# Side-chain replacements in a minibinder against a Nitrospinota anti-sigma factor antagonist

The surface covered by the starting binder was a mostly helical face of the target, an anti-sigma factor antagonist from Nitrospinota. It combined a hydrophobic patch with a cluster of serines, a loop tyrosine and a few charged side chains. The 77-residue minibinder lay across it with two helices. Every structure and binding outcome described here was computed, and none was measured.

Target sequence: MEKIHKEILGMMGKIDIDCRDEAGVVIIDLKGQMDVYNSGELQRLVDAYIARGLCRFVVNLEKVTYMDSSTISVFLHSLQKVQKLEGRFFLASITGAPKEVFDMAKLHEVFNVYDDVADAIDAHDS

Starting binder: MSELEEVRELIRKTEFVEGEPIELIRNAKKLRKKLKESGKDPKLYRVVAWLVEGNEKLLARNQMFIRMVRAVEAELQ

Structure prediction before any mutation:
Amino acid sequence: MEKIHKEILGMMGKIDIDCRDEAGVVIIDLKGQMDVYNSGELQRLVDAYIARGLCRFVVNLEKVTYMDSSTISVFLHSLQKVQKLEGRFFLASITGAPKEVFDMAKLHEVFNVYDDVADAIDAHDS
Amino acid sequence: MSELEEVRELIRKTEFVEGEPIELIRNAKKLRKKLKESGKDPKLYRVVAWLVEGNEKLLARNQMFIRMVRAVEAELQ
């Protein structure tokens, strides 16, 4: 798994994203401002894992300070794609301005959102 | 890096990402249409419709941004 993470991240160029795994779940740690200038890189990252047969994800949003519609569209695209493979695409640790967006647009009605990464990983086993 | 080189790098980065939002918007509109016609998932429909509008605004803003940055490029040449 560590070799796979390094290989995929090496393909992505300069991105403020880190990847790890726990219990067969790919954990994508995002940091900073996610917007139209970097959301395509996130989509390519998720697609690369899917191409390698990995379809259980947690996106860690703890350190994300901003999101726009392009980023949320990447989340939805990834969710739809993973669901076709009977996988799971969970979001964790939404705070600040991103949380206000999720609450206002009722995005929890479409996305599975957890308080922290550990809860999201445990939910993959349910 | 000179001001001109910084401006040109910004143009390249902005133009590189523009094509992906156009494709995402097109695919999202197809999904929006299917969800509206089926009526089976109103929550997903609302979110997809909201995202189509949001991404169209981002694309329009990005296109105006490119035009402004190209005007700066022309002044620096």

Binder helix 1 met target Y37 and R44. On helix 2, L44, V47, W50 and L51 covered the patch formed by target I72, L76, V101, A105, L107 and V110. Each binder mutant was compared with the working design, meaning the best sequence up to that point.

## 1. L44M and V47R

The L44M and V47R pair was predicted to impair binding severely. Binder L44 had rested against target L76 and V110, and binder V47 against target L107 and V110. The mutant could not be placed reliably on the target. A charged arginine in this hydrophobic patch was a likely cause, although its effect was not separated from the methionine's.

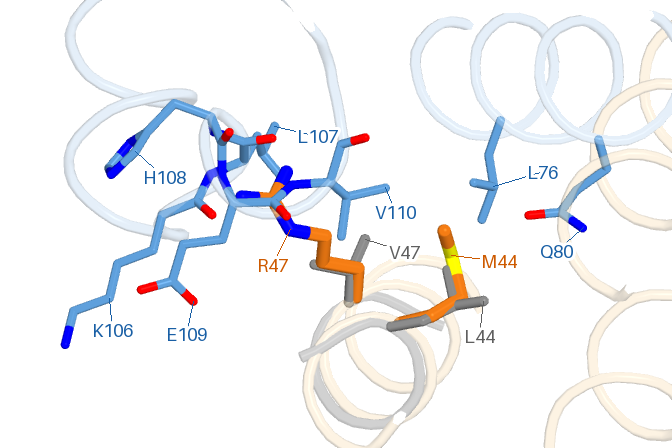
V47R and L44M laid onto the earlier pose near target L76, L107 and V110, with old side chains gray, new ones orange and target residues blue. The close-ups each come from a single predicted structure, whose polar contacts are dashed; the text follows the consensus of the predictions, so the two can differ.

## 2. V17E and L24I

When V17E and L24I were applied, predicted binding weakened sharply. Binder V17 had packed on target Y37, while binder L24 only grazed target Q43. No dependable bound arrangement emerged for the mutant. Putting a carboxylate against an aromatic ring looked more disruptive than exchanging leucine for its isomer, but neither was tested alone.

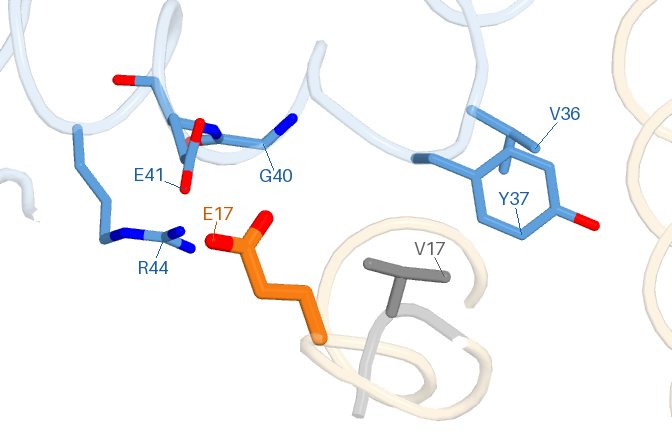
V17E superimposed on the earlier pose, beside target V36, Y37 and R44.

## 3. L58S and F65L

With L58S and F65L in place, modelled binding fell steeply. Binder L58 had covered target D68, S69 and S70, and binder F65 had just reached target Y37. The mutant's position on the target was uncertain. Both replacements shrank a side chain, so helix 2 may have lost packing that held it in place.

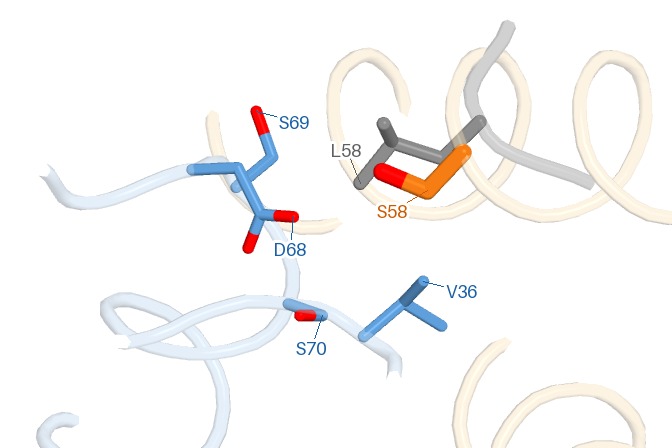
L58S laid onto the earlier pose, with target D68, S69 and S70.

## 4. R67K and V69L

R67K with V69L seemed to enhance predicted affinity greatly, and this mutant became the working design. Position 67 made no lasting target contact with either side chain. Binder L69, however, reached target I8, where the shorter valine had held no steady contact. Binder L10, K13 and F65 also gained packing on target L9, M12 and I8, respectively. The pair probably helped by extending the interface onto the target's N-terminal helix and the loop after it.

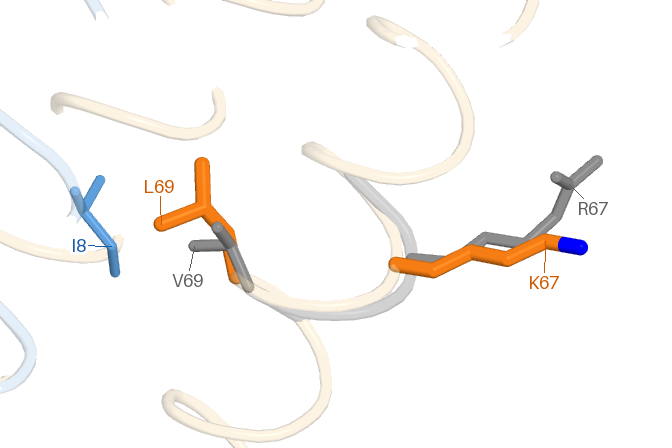
V69L and R67K with target I8, the old binder laid onto the new pose.

## 5. E20G

E20G was worth a look because it hardly moved predicted binding. Binder E20 had formed a salt bridge with target R44, and glycine offered nothing in its place. The bridge apparently contributed little, as is common when water competes for both charges. The working design kept E20.

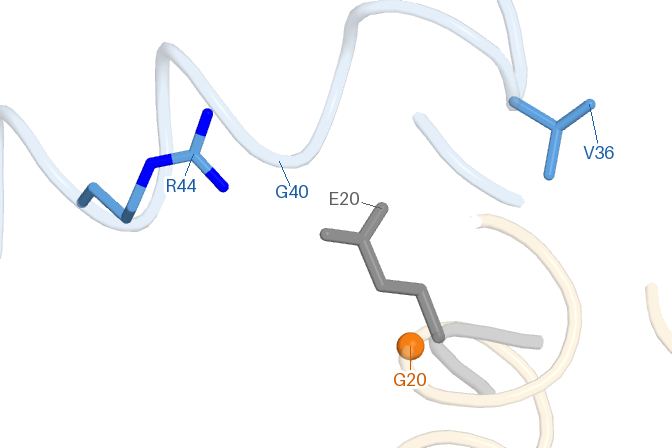
E20G near target V36, G40 and R44.

## 6. L10F

When L10F was applied, the modelled hold on the target weakened. Binder L10 had packed against target L9 and M12, whereas phenylalanine found no steady partner. The hydrogen bond from binder N62 to target Y37 also disappeared. Both side chains are hydrophobic, so the rigid ring was probably a poorer match in shape.

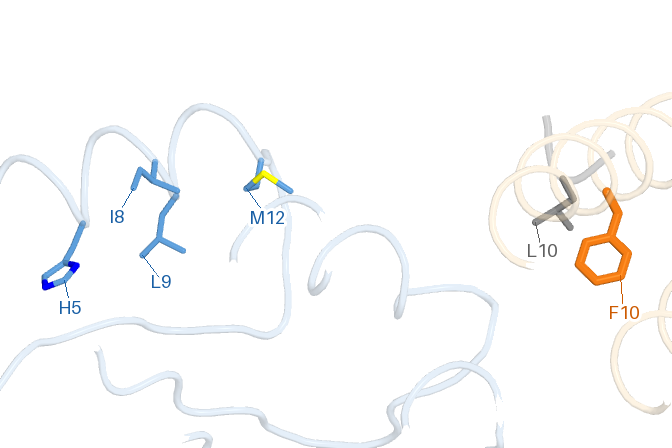
L10F with target H5, I8, L9 and M12.

## 7. L24R

With L24R in place, predicted binding rose, and the replacement joined the working design. Binder L24, which by then lay against target S70, gave way to an arginine that hydrogen-bonded to target Q43. A long side chain tipped with hydrogen-bond donors plausibly suited this polar area better than leucine did.

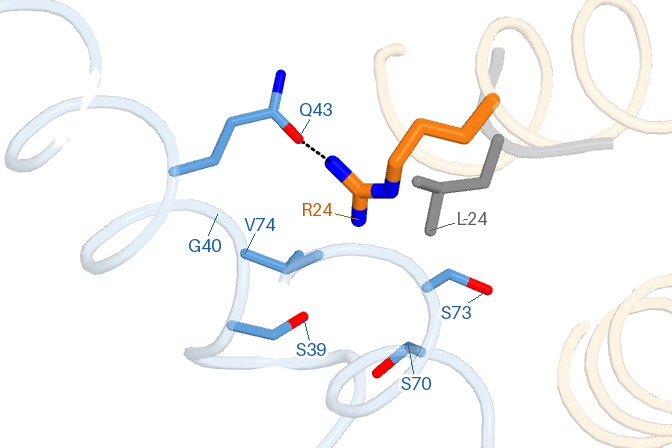
L24R among target Q43, S70, S73 and V74.

## 8. V17Y and N62H

V17Y with N62H seemed to diminish computed affinity. Binder V17 had touched target V36 and Y37, and tyrosine kept only the latter. Binder H62 preserved the asparagine's hydrogen bond and packing with target Y37. Farther away, binder L10, K13 and M68 lost contact with target H5, M12 and I4, respectively. The larger side chains may have nudged the binder off the target's N-terminal region.

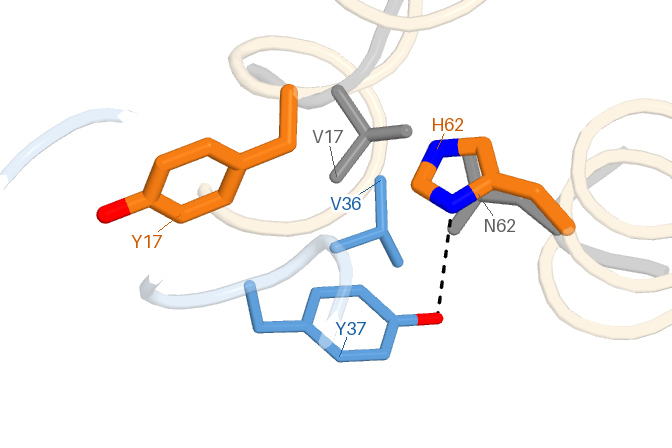
V17Y and N62H beside target V36 and Y37.

## 9. K13L and F16D

The K13L and F16D pair was notable for impairing predicted binding. Leucine at position 13 packed on target M12 as lysine had, while aspartate gave up the faint contact between binder F16 and target R44. Binder M68 and L69 also parted from target I4 and H5. The local contacts explained little, although aspartate's low helix propensity could have unsettled helix 1.

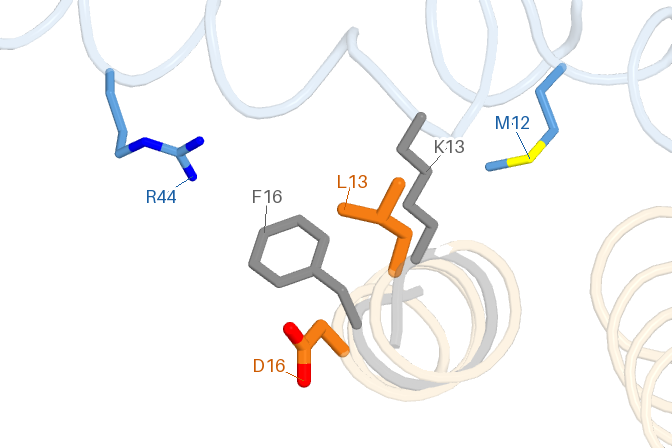
K13L and F16D with target M12 and R44.

## 10. V17F

When V17F was applied, binding was predicted to weaken. Like tyrosine before it, phenylalanine stayed on target Y37 but left target V36. Binder L10, M68 and L69 lost their respective contacts with target M12, I4 and H5. This single replacement supported the idea that an aromatic ring at position 17 was bulky enough to disturb distant packing.

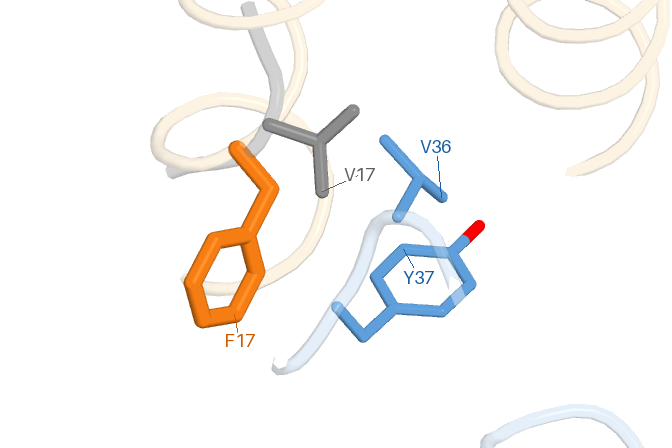
V17F next to target V36 and Y37.

## 11. L51Y

With L51Y in place, computed binding fell far below that of the working design. Binder L51 had sat against target S69 and I72, and the mutant yielded no trustworthy complex. The site probably lacked room for a tyrosine ring, and burying its hydroxyl may have added to the cost.

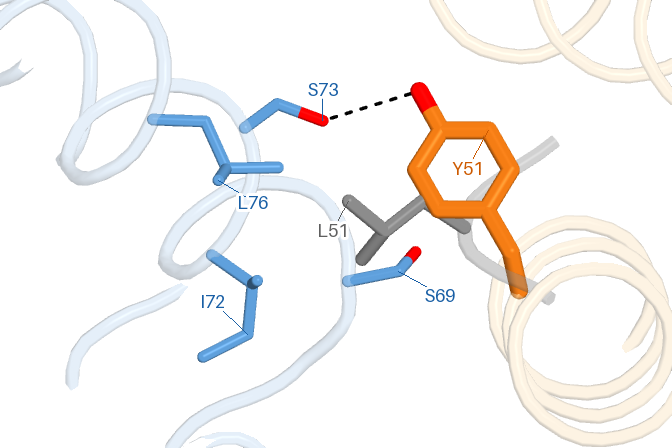
L51Y with target S69, I72, S73 and L76.

## 12. E3Q and L31Y

E3Q with L31Y appeared to lower predicted affinity. Binder E3 had packed on target H5, but glutamine only brushed target E2 and H5. Binder Y31 turned a marginal contact with target Q80 into packing and a hydrogen bond, and binder F65 gained packing on target Y37. Meanwhile, binder V7 and L10 left target H5, and binder M68 left target I4. The losses on the target's N-terminal helix seemingly outweighed the gains.

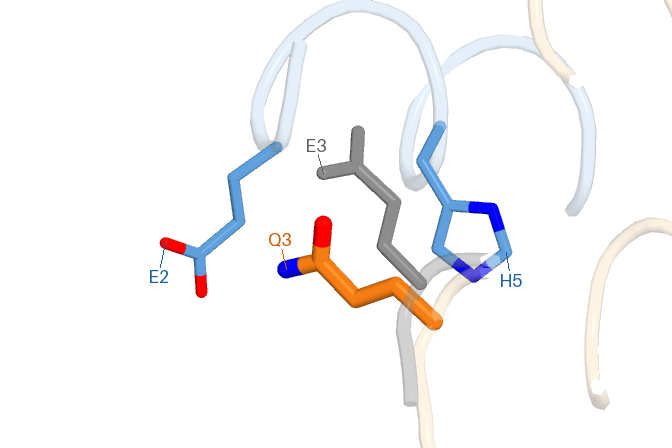
E3Q near target E2 and H5.

## 13. E3K and V47S

The E3K and V47S pair deserved attention because it badly impaired modelled binding. Binder E3 had contacted target H5, and binder V47 target L107 and V110, but the mutant had no reliable placement. As in mutant 1, a polar side chain had replaced a valine facing hydrophobic residues. That suggested a need for nonpolar packing at position 47, though the charge reversal at position 3 could also have contributed.

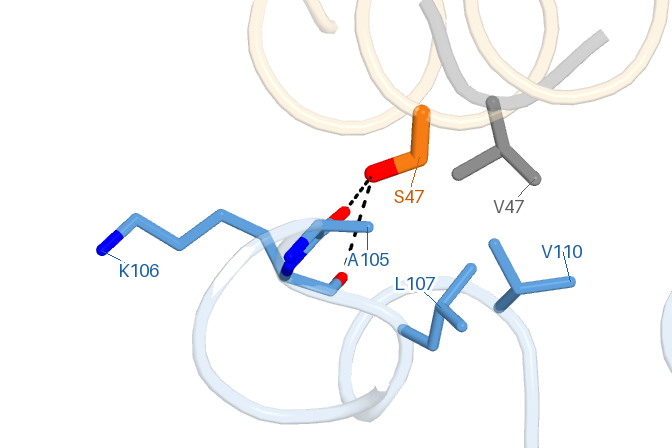
V47S with target A105, K106, L107 and V110.

## 14. L51W

When L51W was applied, the predicted interaction weakened drastically. Binder L51 had fitted against target S69 and I72, whereas the tryptophan mutant could not be positioned with confidence. Two aromatic replacements had now each been very costly on their own, pointing to a size limit at this site.

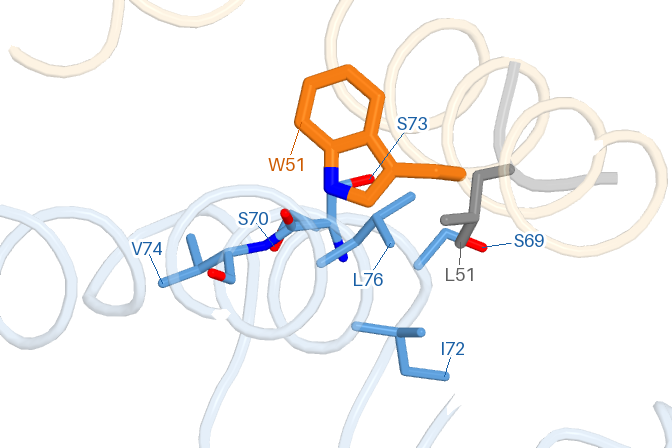
L51W superimposed on the earlier pose, among target S69, I72, S73 and L76.

## 15. K43R and R46W

With K43R and R46W in place, predicted binding fell. Binder R46 had made a salt bridge with target E109 and hydrogen bonds to the backbone of target A105 and K106, while tryptophan merely leaned on A105. Binder R43 kept the lysine's packing on target E109 and added a salt bridge, but pressed close to the like-charged target K106. Elsewhere, binder R24 gained contact with target V74, and binder W50 lost target V101. The new bridge probably could not offset the repulsion and the lost bonds.

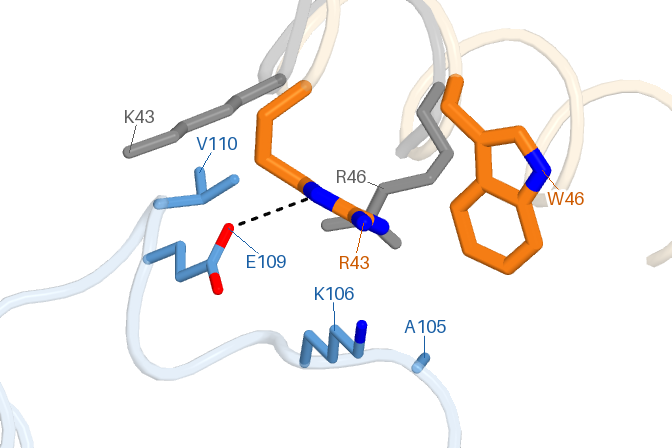
K43R and R46W beside target A105, K106 and E109.

## 16. P21Q and V72E

P21Q with V72E seemed to enhance computed affinity, and both entered the working design. Binder Q21 packed on target V36 as proline had. Binder V72 had scarcely reached target H5, but the longer glutamate lay against target I4 and H5 and hydrogen-bonded to the histidine's backbone and side chain. Binder E3 and L10 gained packing on target K3 and I8, and binder E6 bonded to target H5. Glutamate's hydrogen bonds offered a likely explanation, although removing a proline from helix 1 may also have helped.

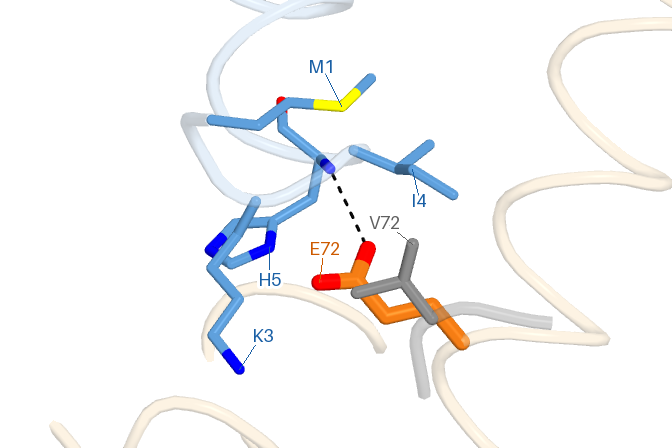
V72E with target K3, I4 and H5.

## 17. E6D and L69G

The E6D and L69G pair was of interest because it left predicted binding about the same. The shorter aspartate lost the hydrogen bond to target H5, and glycine gave up the leucine's packing on target H5 and I8. Binder L10 also lost target M12. The contacts did not explain this tolerance, though binder E72 may have secured the region well enough by then. The working design was unchanged.

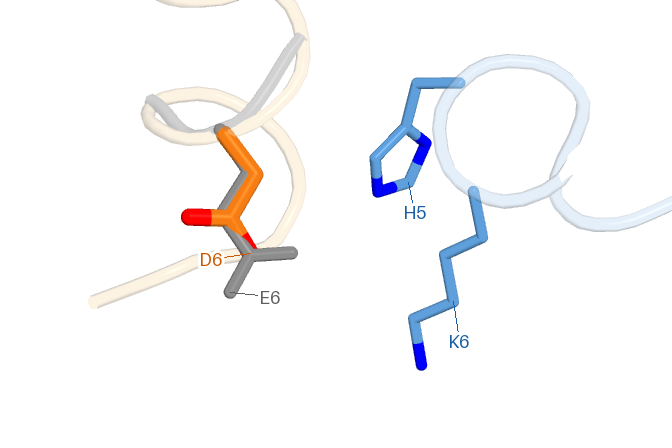
E6D near target H5 and K6.

## 18. T14L and V17I

When T14L and V17I were applied, modelled binding persisted essentially unchanged, and neither was kept. Binder L14 packed on target Y37, where threonine had only skimmed target M12 and Y37. Binder I17 retained target Y37 but lost target V36, and binder N62 lost both its hydrogen bond and its packing with target Y37. Gains and losses may have cancelled. Since losing target V36 was tolerated here, bulk seemed the better explanation for the aromatic results at position 17.

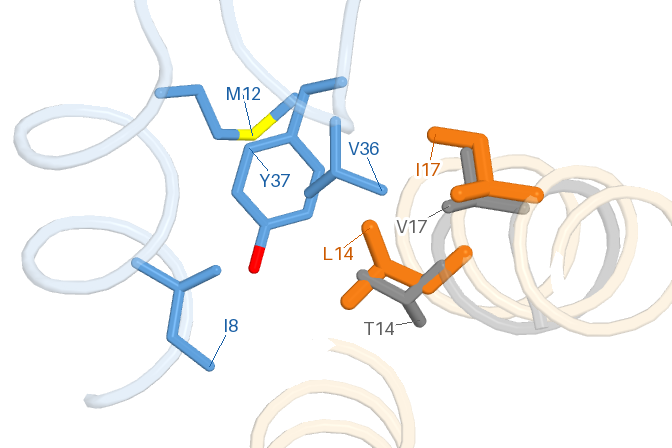
V17I and T14L with target M12, V36 and Y37.

## The final design

The best design was mutant 16, which carried P21Q, L24R, R67K, V69L and V72E and was predicted to bind far better than the start. In its confidently modelled interface, binder R24 rested on target S73 and no longer bonded to target Q43.

Final binder: MSELEEVRELIRKTEFVEGEQIERIRNAKKLRKKLKESGKDPKLYRVVAWLVEGNEKLLARNQMFIKMLRAEEAELQ

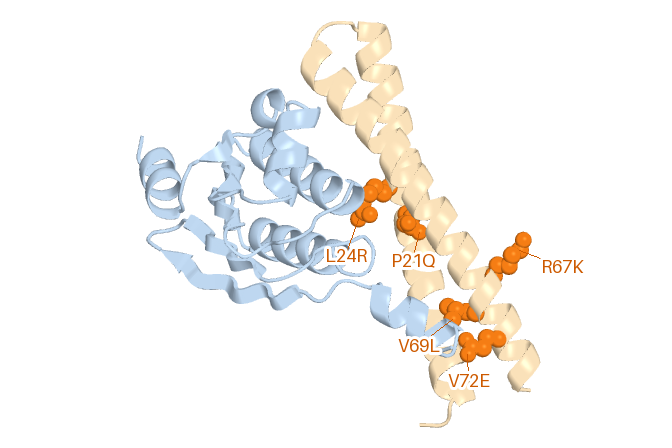
The whole final complex, with the target pale blue, the binder pale orange and side chains that differ from the start as orange spheres.

## What the target wanted from a binder

The predictions favored a hydrophobic core of binder L44, V47, W50 and L51 over the patch around target I72, L76, L107 and V110, with binder N55 and L58 on the adjoining serines. Evidence was clearest for leucine at position 51, while W50 and N55 were never varied. At the polar margins, the better designs had arginine at binder positions 24 and 46.

They also favored coverage of the target's N-terminal helix, through leucine at binder position 10, nonpolar F65 and M68, and a hydrogen-bonding glutamate at 72. A compact aliphatic residue at binder position 17 suited target Y37. The salt bridge from binder E20 appeared dispensable, as did the contacts of binder E6 and L69 in the final design.

The predictions argued against aromatic rings at binder positions 10, 17 and especially 51. On the less direct evidence of paired replacements, they also disfavored charged or small polar residues at the binder's packing positions 17, 47 and 58.